# Reading an antibody interface on an AlpA family regulator

The antibody Fv studied here covers a patch of the AlpA family transcriptional regulator from Azonexus that runs from the end of a helix, through a loop, into a pair of strands. The patch offers exposed backbone, nonpolar side chains and positive charges.

Target sequence, possibly one domain of the protein: MVNKEKVLAEEEKLVARQRAEARRAIVHQLLEQFSRLPNEAHVRLPVVMALYACSAATVWRNVKTGAVPVPRKFGSRVTAWNVGELRASLAA

Starting design: VH: EVQLVESGGGLVQPGGSLRLSCAASGFTFGFYVMSWVRQAPGKGLEWVSLISGNGSNIYYADSVKGRFTISRDNSKNTLYLQMNSLRAEDTAVYYCARFDLEEGYWYFDVWGQGTLVTVSS VL: DIQMTQSPSSLSASVGDRVTITCQASQDISDYLNWYQQKPGKAPKLLIYDATSLQTGVPSRFSGSGSGTDFTFTISSLQPEDIATYYCQQHWDLRFTFGQGTKVEIK

Here is the predicted structure of the unmutated complex.
Amino acid sequence: MVNKEKVLAEEEKLVARQRAEARRAIVHQLLEQFSRLPNEAHVRLPVVMALYACSAATVWRNVKTGAVPVPRKFGSRVTAWNVGELRASLAA
Amino acid sequence: EVQLVESGGGLVQPGGSLRLSCAASGFTFGFYVMSWVRQAPGKGLEWVSLISGNGSNIYYADSVKGRFTISRDNSKNTLYLQMNSLRAEDTAVYYCARFDLEEGYWYFDVWGQGTLVTVSS
Amino acid sequence: DIQMTQSPSSLSASVGDRVTITCQASQDISDYLNWYQQKPGKAPKLLIYDATSLQTGVPSRFSGSGSGTDFTFTISSLQPEDIATYYCQQHWDLRFTFGQGTKVEIK
Repeated sequence: MVNKEKVLAEEEKLVARQRAEARRAIVHQLLEQFSRLPNEAHVRLPVVMALYACSAATVWRNVKTGAVPVPRKFGSRVTAWNVGELRASLAA
Repeated sequence: EVQLVESGGGLVQPGGSLRLSCAASGFTFGFYVMSWVRQAPGKGLEWVSLISGNGSNIYYADSVKGRFTISRDNSKNTLYLQMNSLRAEDTAVYYCARFDLEEGYWYFDVWGQGTLVTVSS
Repeated sequence: DIQMTQSPSSLSASVGDRVTITCQASQDISDYLNWYQQKPGKAPKLLIYDATSLQTGVPSRFSGSGSGTDFTFTISSLQPEDIATYYCQQHWDLRFTFGQGTKVEIK
């Protein structure tokens, strides 16, 4: 009983650690992709979240305040941000 | 509870200028996009301008670009519209409106009572 | 520019009647369409957002449908307090074009 409960707790910690590492790798990949894009390109919410280091809810709040540029619509709930506008916003 | 109150409308000659104000209360003004929407007598609604919470993102309808300036003072909870080079076709009731912008939901959710601007000789 | 054309421009109906208003966009705007009610002498009020979704506090007799270019607004059973002008409005782009409006009156 005690050994089984300890084994399950250690497995849960390992899974949580693996998930955190995967998330960090995804963010790094998104930022590397962004650095290579031309200013005319558009990027979707996950890249914007990585750029501003914030949640989706915080991105939308900051669109309202003006800290994040207003995105463009591309149909069926598809929303994307201009790369050049994002770069200008981050440099300010 | 949430209220928007416009003021500053009146009679002005063509080529003249007028400044509209909108006093906001009941919400955190600086967190919201604000807008002006107008309605000519007996006509429909026409969007005029939009300004982000911190004032950094500003958009105008083509009909008013270069003549109107939207601004805000968040310390006074007040939205402004400076109208220059006024024309007869600018005659309208001007509404202050709170704009809500979220993924998929972009709409004017709170409106003021409006202030009448008449541009006439 | 996106043009929004409403039909009819006005109508007169009896209490309890089903009322239907149409709105046509000059291009595909997906479901990015709102409906507003403006009672005489009052500011507009949002009723329906994103073509079909009822705003909080709006009676269920109001409904919307459609996508793309053709949209419909319905009052299932007209009430005396529904005397107003109704406007569609696109939010596909930052022009926010309104329709010309439909005036609804009671016979």

All structures and binding changes here are computed by a model, and none is measured. Numbering is sequential along each chain, without an antibody numbering scheme. Binder residues are marked VH or VL.

At the start, VH Gly53 and Asn54 hydrogen-bond to the backbone at the end of the target helix. VH Asp100 forms a salt bridge with target Lys64, and VH Leu101 rests against target Trp60, Val63 and Lys64. VL covers the strands around target Lys73. Each mutant is built from and compared with the reference, the best design so far, beginning with this one.

## VH Y32D, L101S and E102Y

What happens when one replacement in CDR-H1 joins two in CDR-H3?

Result: Predicted affinity is lower, and the reference stays.

In the reference, VH Tyr32 grazes target Lys64 and VH Glu102 grazes target Trp60, while VH Leu101 lies against the helix. The mutant has no reliable modelled placement, so its contacts are unknown. A small, polar serine would plausibly cover that nonpolar surface poorly, though its effect is not isolated.

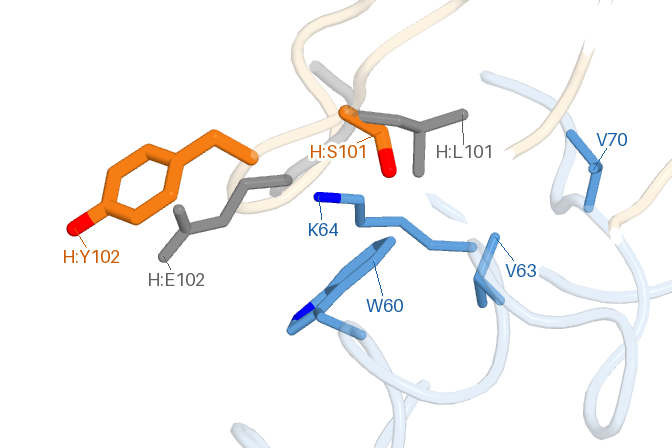
VH L101S and E102Y beside target Trp60, Val63 and Lys64, with old side chains gray, new ones orange and target residues blue. In every panel, a dashed line is a polar contact in that particular model; the text follows the consensus of the predictions, so the two can differ.

## VH G30K, V33A and N54P

How does the design respond to these changes across CDR-H1 and CDR-H2?

Result: The mutant is expected to be a far weaker binder and is dropped.

VH Asn54 normally hydrogen-bonds to the backbone of target Thr65, which VH Gly30 only brushes, and VH Val33 leans on target Lys64. No dependable pose emerges for the mutant. Proline lacks both a backbone NH and an amide side chain, so it may break those bonds, while alanine offers less packing surface than valine.

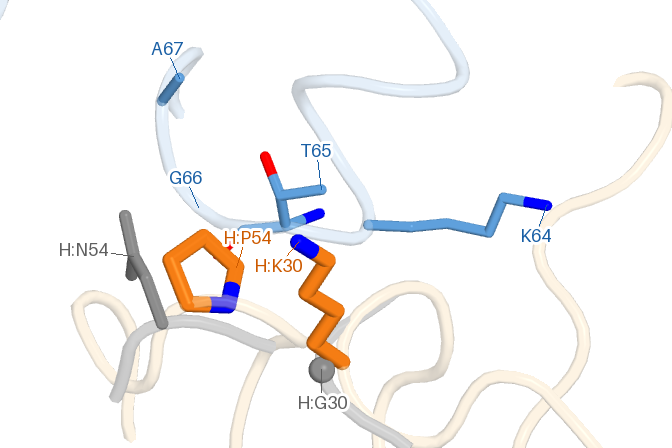
VH N54P and G30K, laid onto the reference pose, near target Lys64, Thr65 and Gly66.

## VH G30S, N57R and E102D

What follows from one replacement in each VH binding loop?

Result: This is a better predicted binder and becomes the reference.

VH Asn57 only skims the target loop. The longer arginine lies against target Gly66 and Pro69 and hydrogen-bonds to the Gly66 backbone and to Ser89. VH Ser30 stays at the fringe of target Thr65, and VH Asp102 loses a faint contact with target Trp60. Arginine is the most visible change, but the three replacements share the outcome.

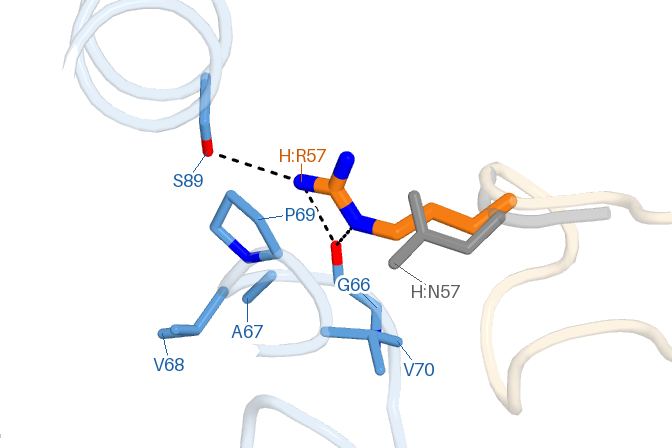
VH N57R with target Gly66, Pro69 and Ser89.

## VH N54I and VL Y32T

How do branched side chains fare at these CDR-H2 and CDR-L1 positions?

Result: Predicted affinity is much lower, so neither is kept.

Both original residues bond to target backbone: VH Asn54 at Thr65, and VL Tyr32 at Gly75 and Arg77. The tyrosine also lies along target Lys73. The mutant cannot be placed with confidence, but isoleucine's side chain cannot hydrogen-bond, and threonine is probably too short to stand in for tyrosine.

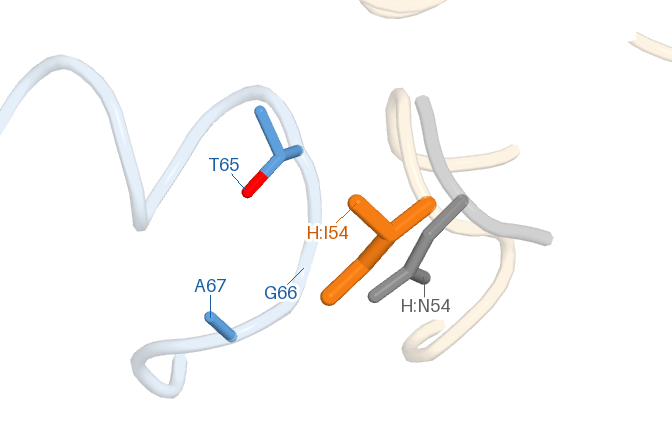
VH N54I, superimposed on the reference pose, beside target Thr65, Gly66 and Ala67.

## VH S52N and E103R

What does a larger side chain in CDR-H2 do alongside a charge reversal in CDR-H3?

Result: The pair gives a far poorer predicted binder, and the reference holds.

VH Ser52 lightly touches target Lys64, Thr65 and Gly66, while VH Glu103 rests on target Trp60. Without a trustworthy mutant structure, explanations are tentative. Asparagine may crowd the helix end, and arginine may be unwelcome near the target's positive charges.

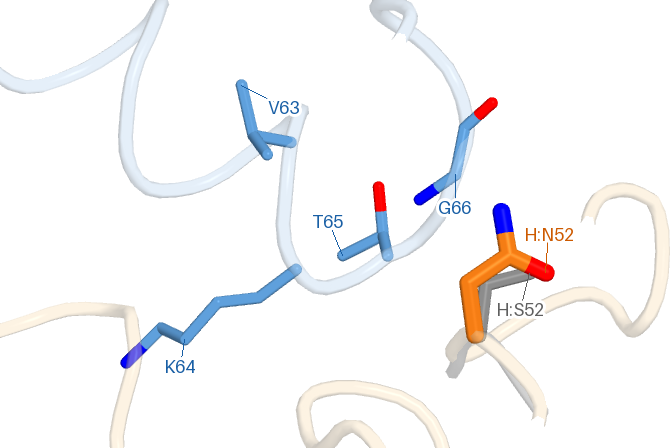
VH S52N, laid onto the reference pose, with target Lys64, Thr65 and Gly66.

## VH F31L and R57F, VL D31G

What happens when CDR-H1 loses a ring, CDR-H2 gains one and CDR-L1 loses a charge?

Result: The mutant is expected to be a stronger binder, and all three replacements carry forward.

VH Phe57 gives up arginine's hydrogen bonds but still meets target Pro69, a suitable partner for an aromatic ring. VH Leu31 remains marginal to target Lys64 and Thr65. VL Asp31, paired with target Arg77 at the start, has no steady contact in the reference, and neither does glycine. These contacts do not explain the gain.

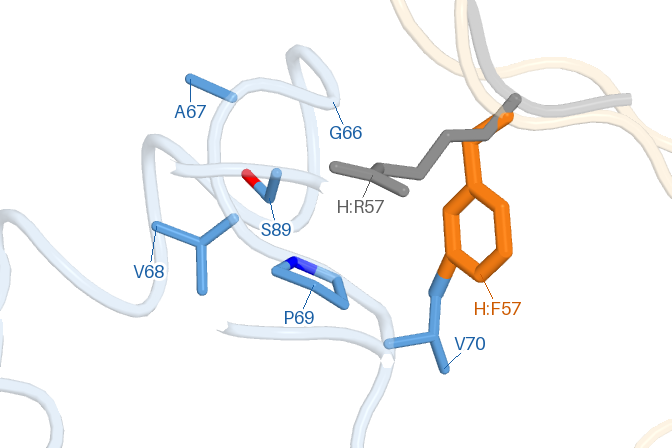
VH R57F with target Gly66, Pro69 and Ser89.

## VH L31D and V33L

How does CDR-H1 fare with an added acid and a longer nonpolar side chain?

Result: Predicted affinity is higher, making this mutant the reference.

VH Leu33 presses on target Lys64, as valine does. VH Asp31 still only brushes target Lys64 and Thr65, though its charge may complement the lysine. Elsewhere, VH Tyr59 regains contact with target Val70 and VH Leu101 with target Trp60, while VH Ser56 loses its bond to the target Gly66 backbone. A small reseating of the interface may contribute.

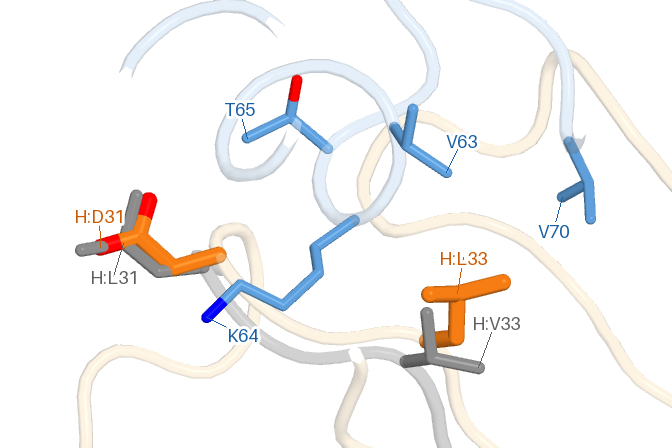
VH V33L and L31D near target Val63, Lys64 and Thr65.

## VH D102E and Y107A, VL W92L

What comes of lengthening an acid and removing aromatic side chains from CDR-H3 and CDR-L3?

Result: The mutant is a poorer predicted binder and is set aside.

VL Trp92 covers target Lys73, Phe74 and Gly75, whereas leucine scarcely reaches Lys73 and Gly75. VH Asn54 also loses a hydrogen bond to the target Thr65 backbone. VH position 102 stays peripheral, and VH position 107 has no steady target contact either way. Lost ring packing is a plausible cause, although VH Tyr107 might support its loop indirectly.

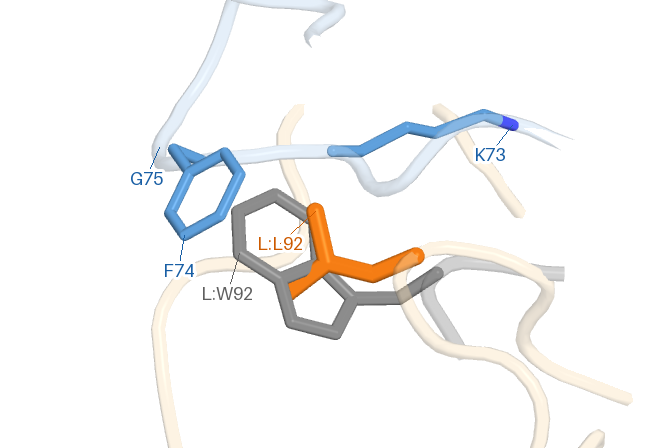
VL W92L beside target Lys73, Phe74 and Gly75.

## VH F57R and VL W92F

What if arginine returns to CDR-H2 while CDR-L3 takes a smaller ring?

Result: A stronger binder is expected, and both replacements enter the reference.

VH Phe57 lies against target Gly66, Val68 and Pro69. Arginine keeps the Gly66 and Pro69 contacts and restores hydrogen bonds to the Gly66 backbone and Ser89. VL Phe92 covers the same target residues as tryptophan, suggesting that a single ring suffices. Both removing and restoring VH Arg57 accompany predicted gains, so its own contribution remains uncertain.

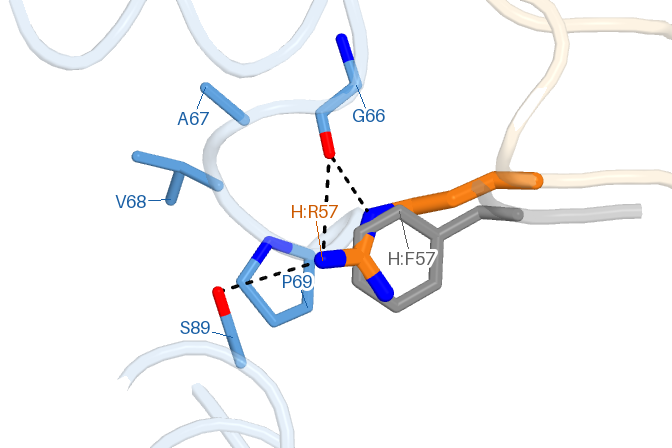
VH F57R with target Gly66, Pro69 and Ser89.

## VH R57W, L101N and E103Y

How do two aromatics and an amide perform across CDR-H2 and CDR-H3?

Result: Predicted affinity is far lower, and the reference is unchanged.

VH Trp57 retains arginine's loop contacts but loses the bond to target Ser89. VH Asn101 lacks leucine's contact with target Val63, and VH Tyr103 reaches target Ala57 as well as Trp60. VH Trp106 leaves target Pro71 and Lys73 for Val63, while the VH Gly104 backbone gains a bond to Lys73. CDR-H3 appears to rearrange, perhaps because asparagine suits the nonpolar patch poorly.

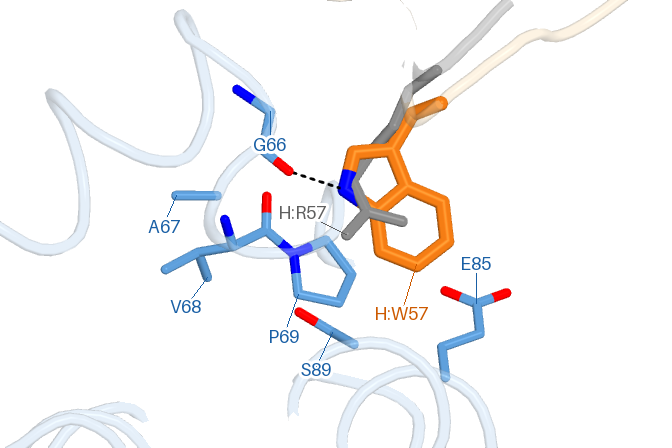
VH R57W near target Gly66, Pro69, Glu85 and Ser89.

## VH D31N and VL Y32M

What follows when CDR-H1 loses a charge and CDR-L1 trades a ring for a flexible chain?

Result: This mutant is expected to be a weaker binder and is not kept.

The contacts look alike: VH Asn31 still grazes target Lys64 and Thr65, and VL Met32 still meets target Lys73. They do not account for the loss, which might reflect weaker attraction to target Lys64 or the absence of a flat ring beside Lys73.

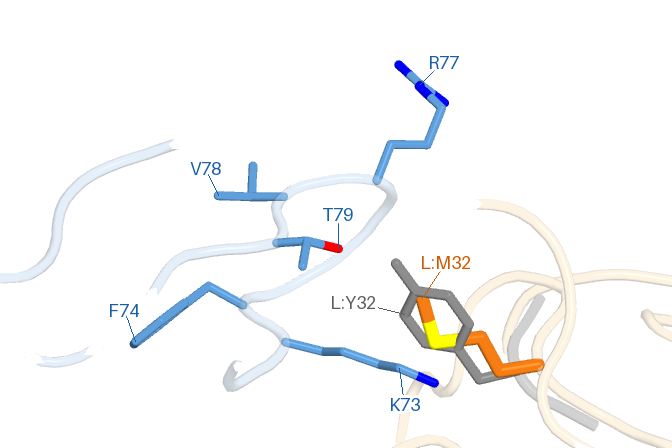
VL Y32M with target Lys73, Phe74 and Arg77.

## VH S52D and R57L

How does CDR-H2 respond to gaining an acid and exchanging arginine for leucine?

Result: The mutant is a much poorer predicted binder, so the reference stays.

VH Asp52 presses on target Gly66, which serine only skims. VH Leu57 touches target Val70 but loses arginine's contacts with Gly66, Pro69 and Ser89. The backbone bond from VH Gly53 to target Thr65 disappears, as does packing of VH Tyr59 on target Val70 and VL Phe92 on target Gly75. The larger residue at VH position 52 may push the loop out of register.

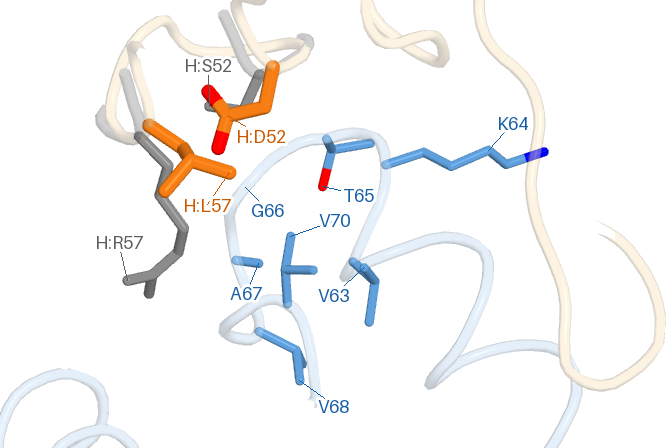
VH R57L and S52D beside target Thr65, Gly66 and Val70.

## VH E103I and VL S30D

What is the effect of removing an acid from CDR-H3 and adding one to CDR-L1?

Result: Predicted affinity is about the same, and the reference is retained.

VH Ile103 rests on target Trp60 just as glutamate does, so that contact seems not to require a charge. Where VL Ser30 makes only glancing contact, aspartate meets target Gly75 and bonds to the backbone of Ser76 and Arg77. VL Asp50 gains a salt bridge with target Arg77, while VL Phe92 loses target Gly75. The cost of burying polar groups may offset the new bonds.

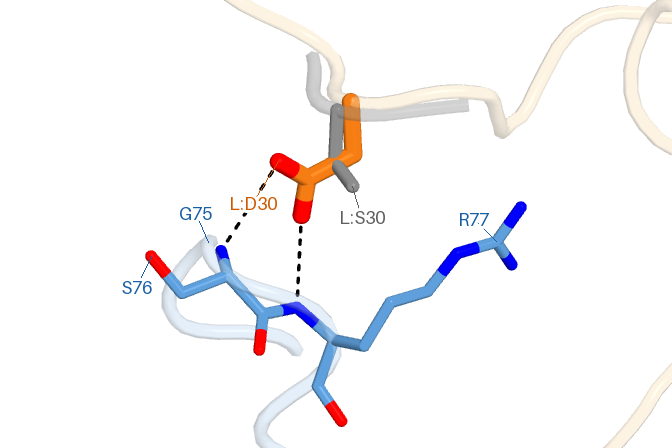
VL S30D with target Gly75, Ser76 and Arg77.

## VH D31E and S52R, VL G31D

How do these charged replacements in CDR-H1, CDR-H2 and CDR-L1 fare together?

Result: A far weaker binder is expected, and none carries forward.

All three original residues touch the target lightly: VH Asp31 and Ser52 at the helix end, and VL Gly31 at target Arg77. The mutant's placement is too uncertain to give contacts. Crowding by arginine would fit the other mutants that enlarge VH Ser52, although each includes further replacements.

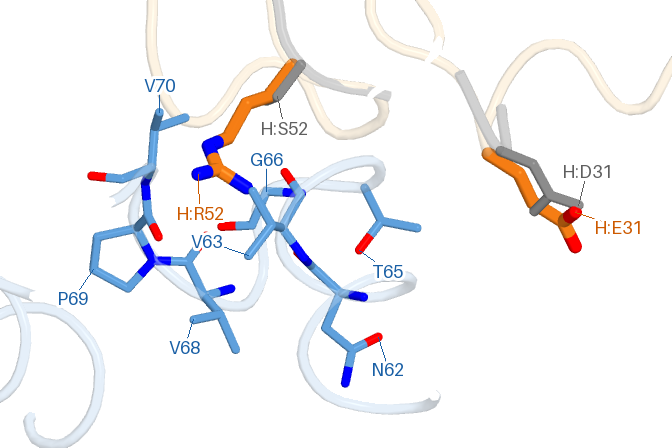
VH S52R and D31E, superimposed on the reference pose, near target Val63, Thr65 and Gly66.

## VH L33I, S56R and W106F

What happens when conservative replacements in CDR-H1 and CDR-H3 accompany another arginine in CDR-H2?

Result: Predicted affinity is much lower, and the mutant is dropped.

VH Ile33 still meets target Lys64, and VH Phe106 still covers target Val70, Pro71 and Lys73. VH Arg56 loses serine's faint contact with target Gly66, while the VH Gly104 backbone gains a bond to target Lys73. Such modest differences leave the large drop unexplained.

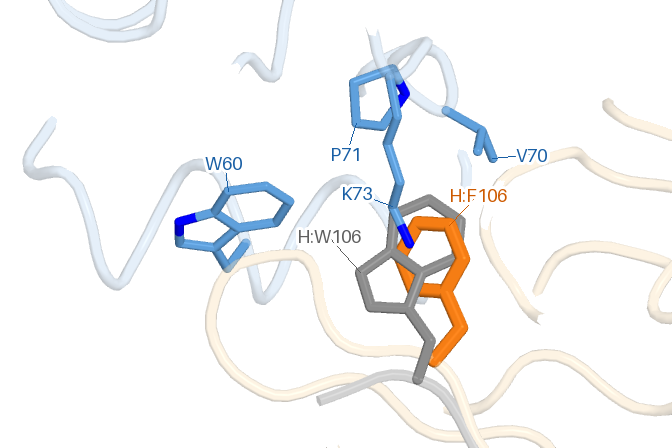
VH W106F with target Trp60, Val70, Pro71 and Lys73.

## The final design

The best design overall is the reference established by VH F57R and VL W92F: VH: EVQLVESGGGLVQPGGSLRLSCAASGFTFSDYLMSWVRQAPGKGLEWVSLISGNGSRIYYADSVKGRFTISRDNSKNTLYLQMNSLRAEDTAVYYCARFDLDEGYWYFDVWGQGTLVTVSS VL: DIQMTQSPSSLSASVGDRVTITCQASQDISGYLNWYQQKPGKAPKLLIYDATSLQTGVPSRFSGSGSGTDFTFTISSLQPEDIATYYCQQHFDLRFTFGQGTKVEIK

It differs from the start by VH G30S, F31D, V33L, N57R and E102D, and VL D31G and W92F. It is a far better predicted binder than the starting design, and its interface is modelled with confidence.

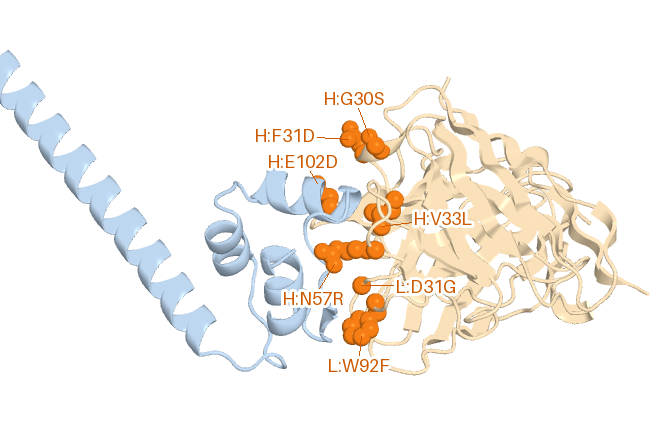
The final complex, with the target pale blue, the binder pale orange and side chains that differ from the start as orange spheres.

## What this target wants from a binder

Every mutant combines replacements, so preferences at single positions are inferences.

At the helix end and following loop, the predictions favor hydrogen bonds to target backbone from VH Gly53 and Asn54, with a small serine at VH position 52. VH Arg57 covers target Pro69 and reaches Ser89, although phenylalanine there also appears in improved designs.

Around target Trp60 and Lys64, they favor leucines at VH positions 33 and 101, with negative charge nearby from VH Asp100 and perhaps Asp31. From target Val70 to Gly75, they favor aromatic surfaces: VH Trp106, VL Tyr32, and phenylalanine or tryptophan at VL position 92. VH Tyr59 and VL His91 and Leu94 also hold this stretch but, like VH Gly53 and Asp100, are never varied.

The predictions argue against enlarging VH Ser52, removing the amide of VH Asn54, making VH Leu101 polar, or stripping the rings from VL positions 32 and 92.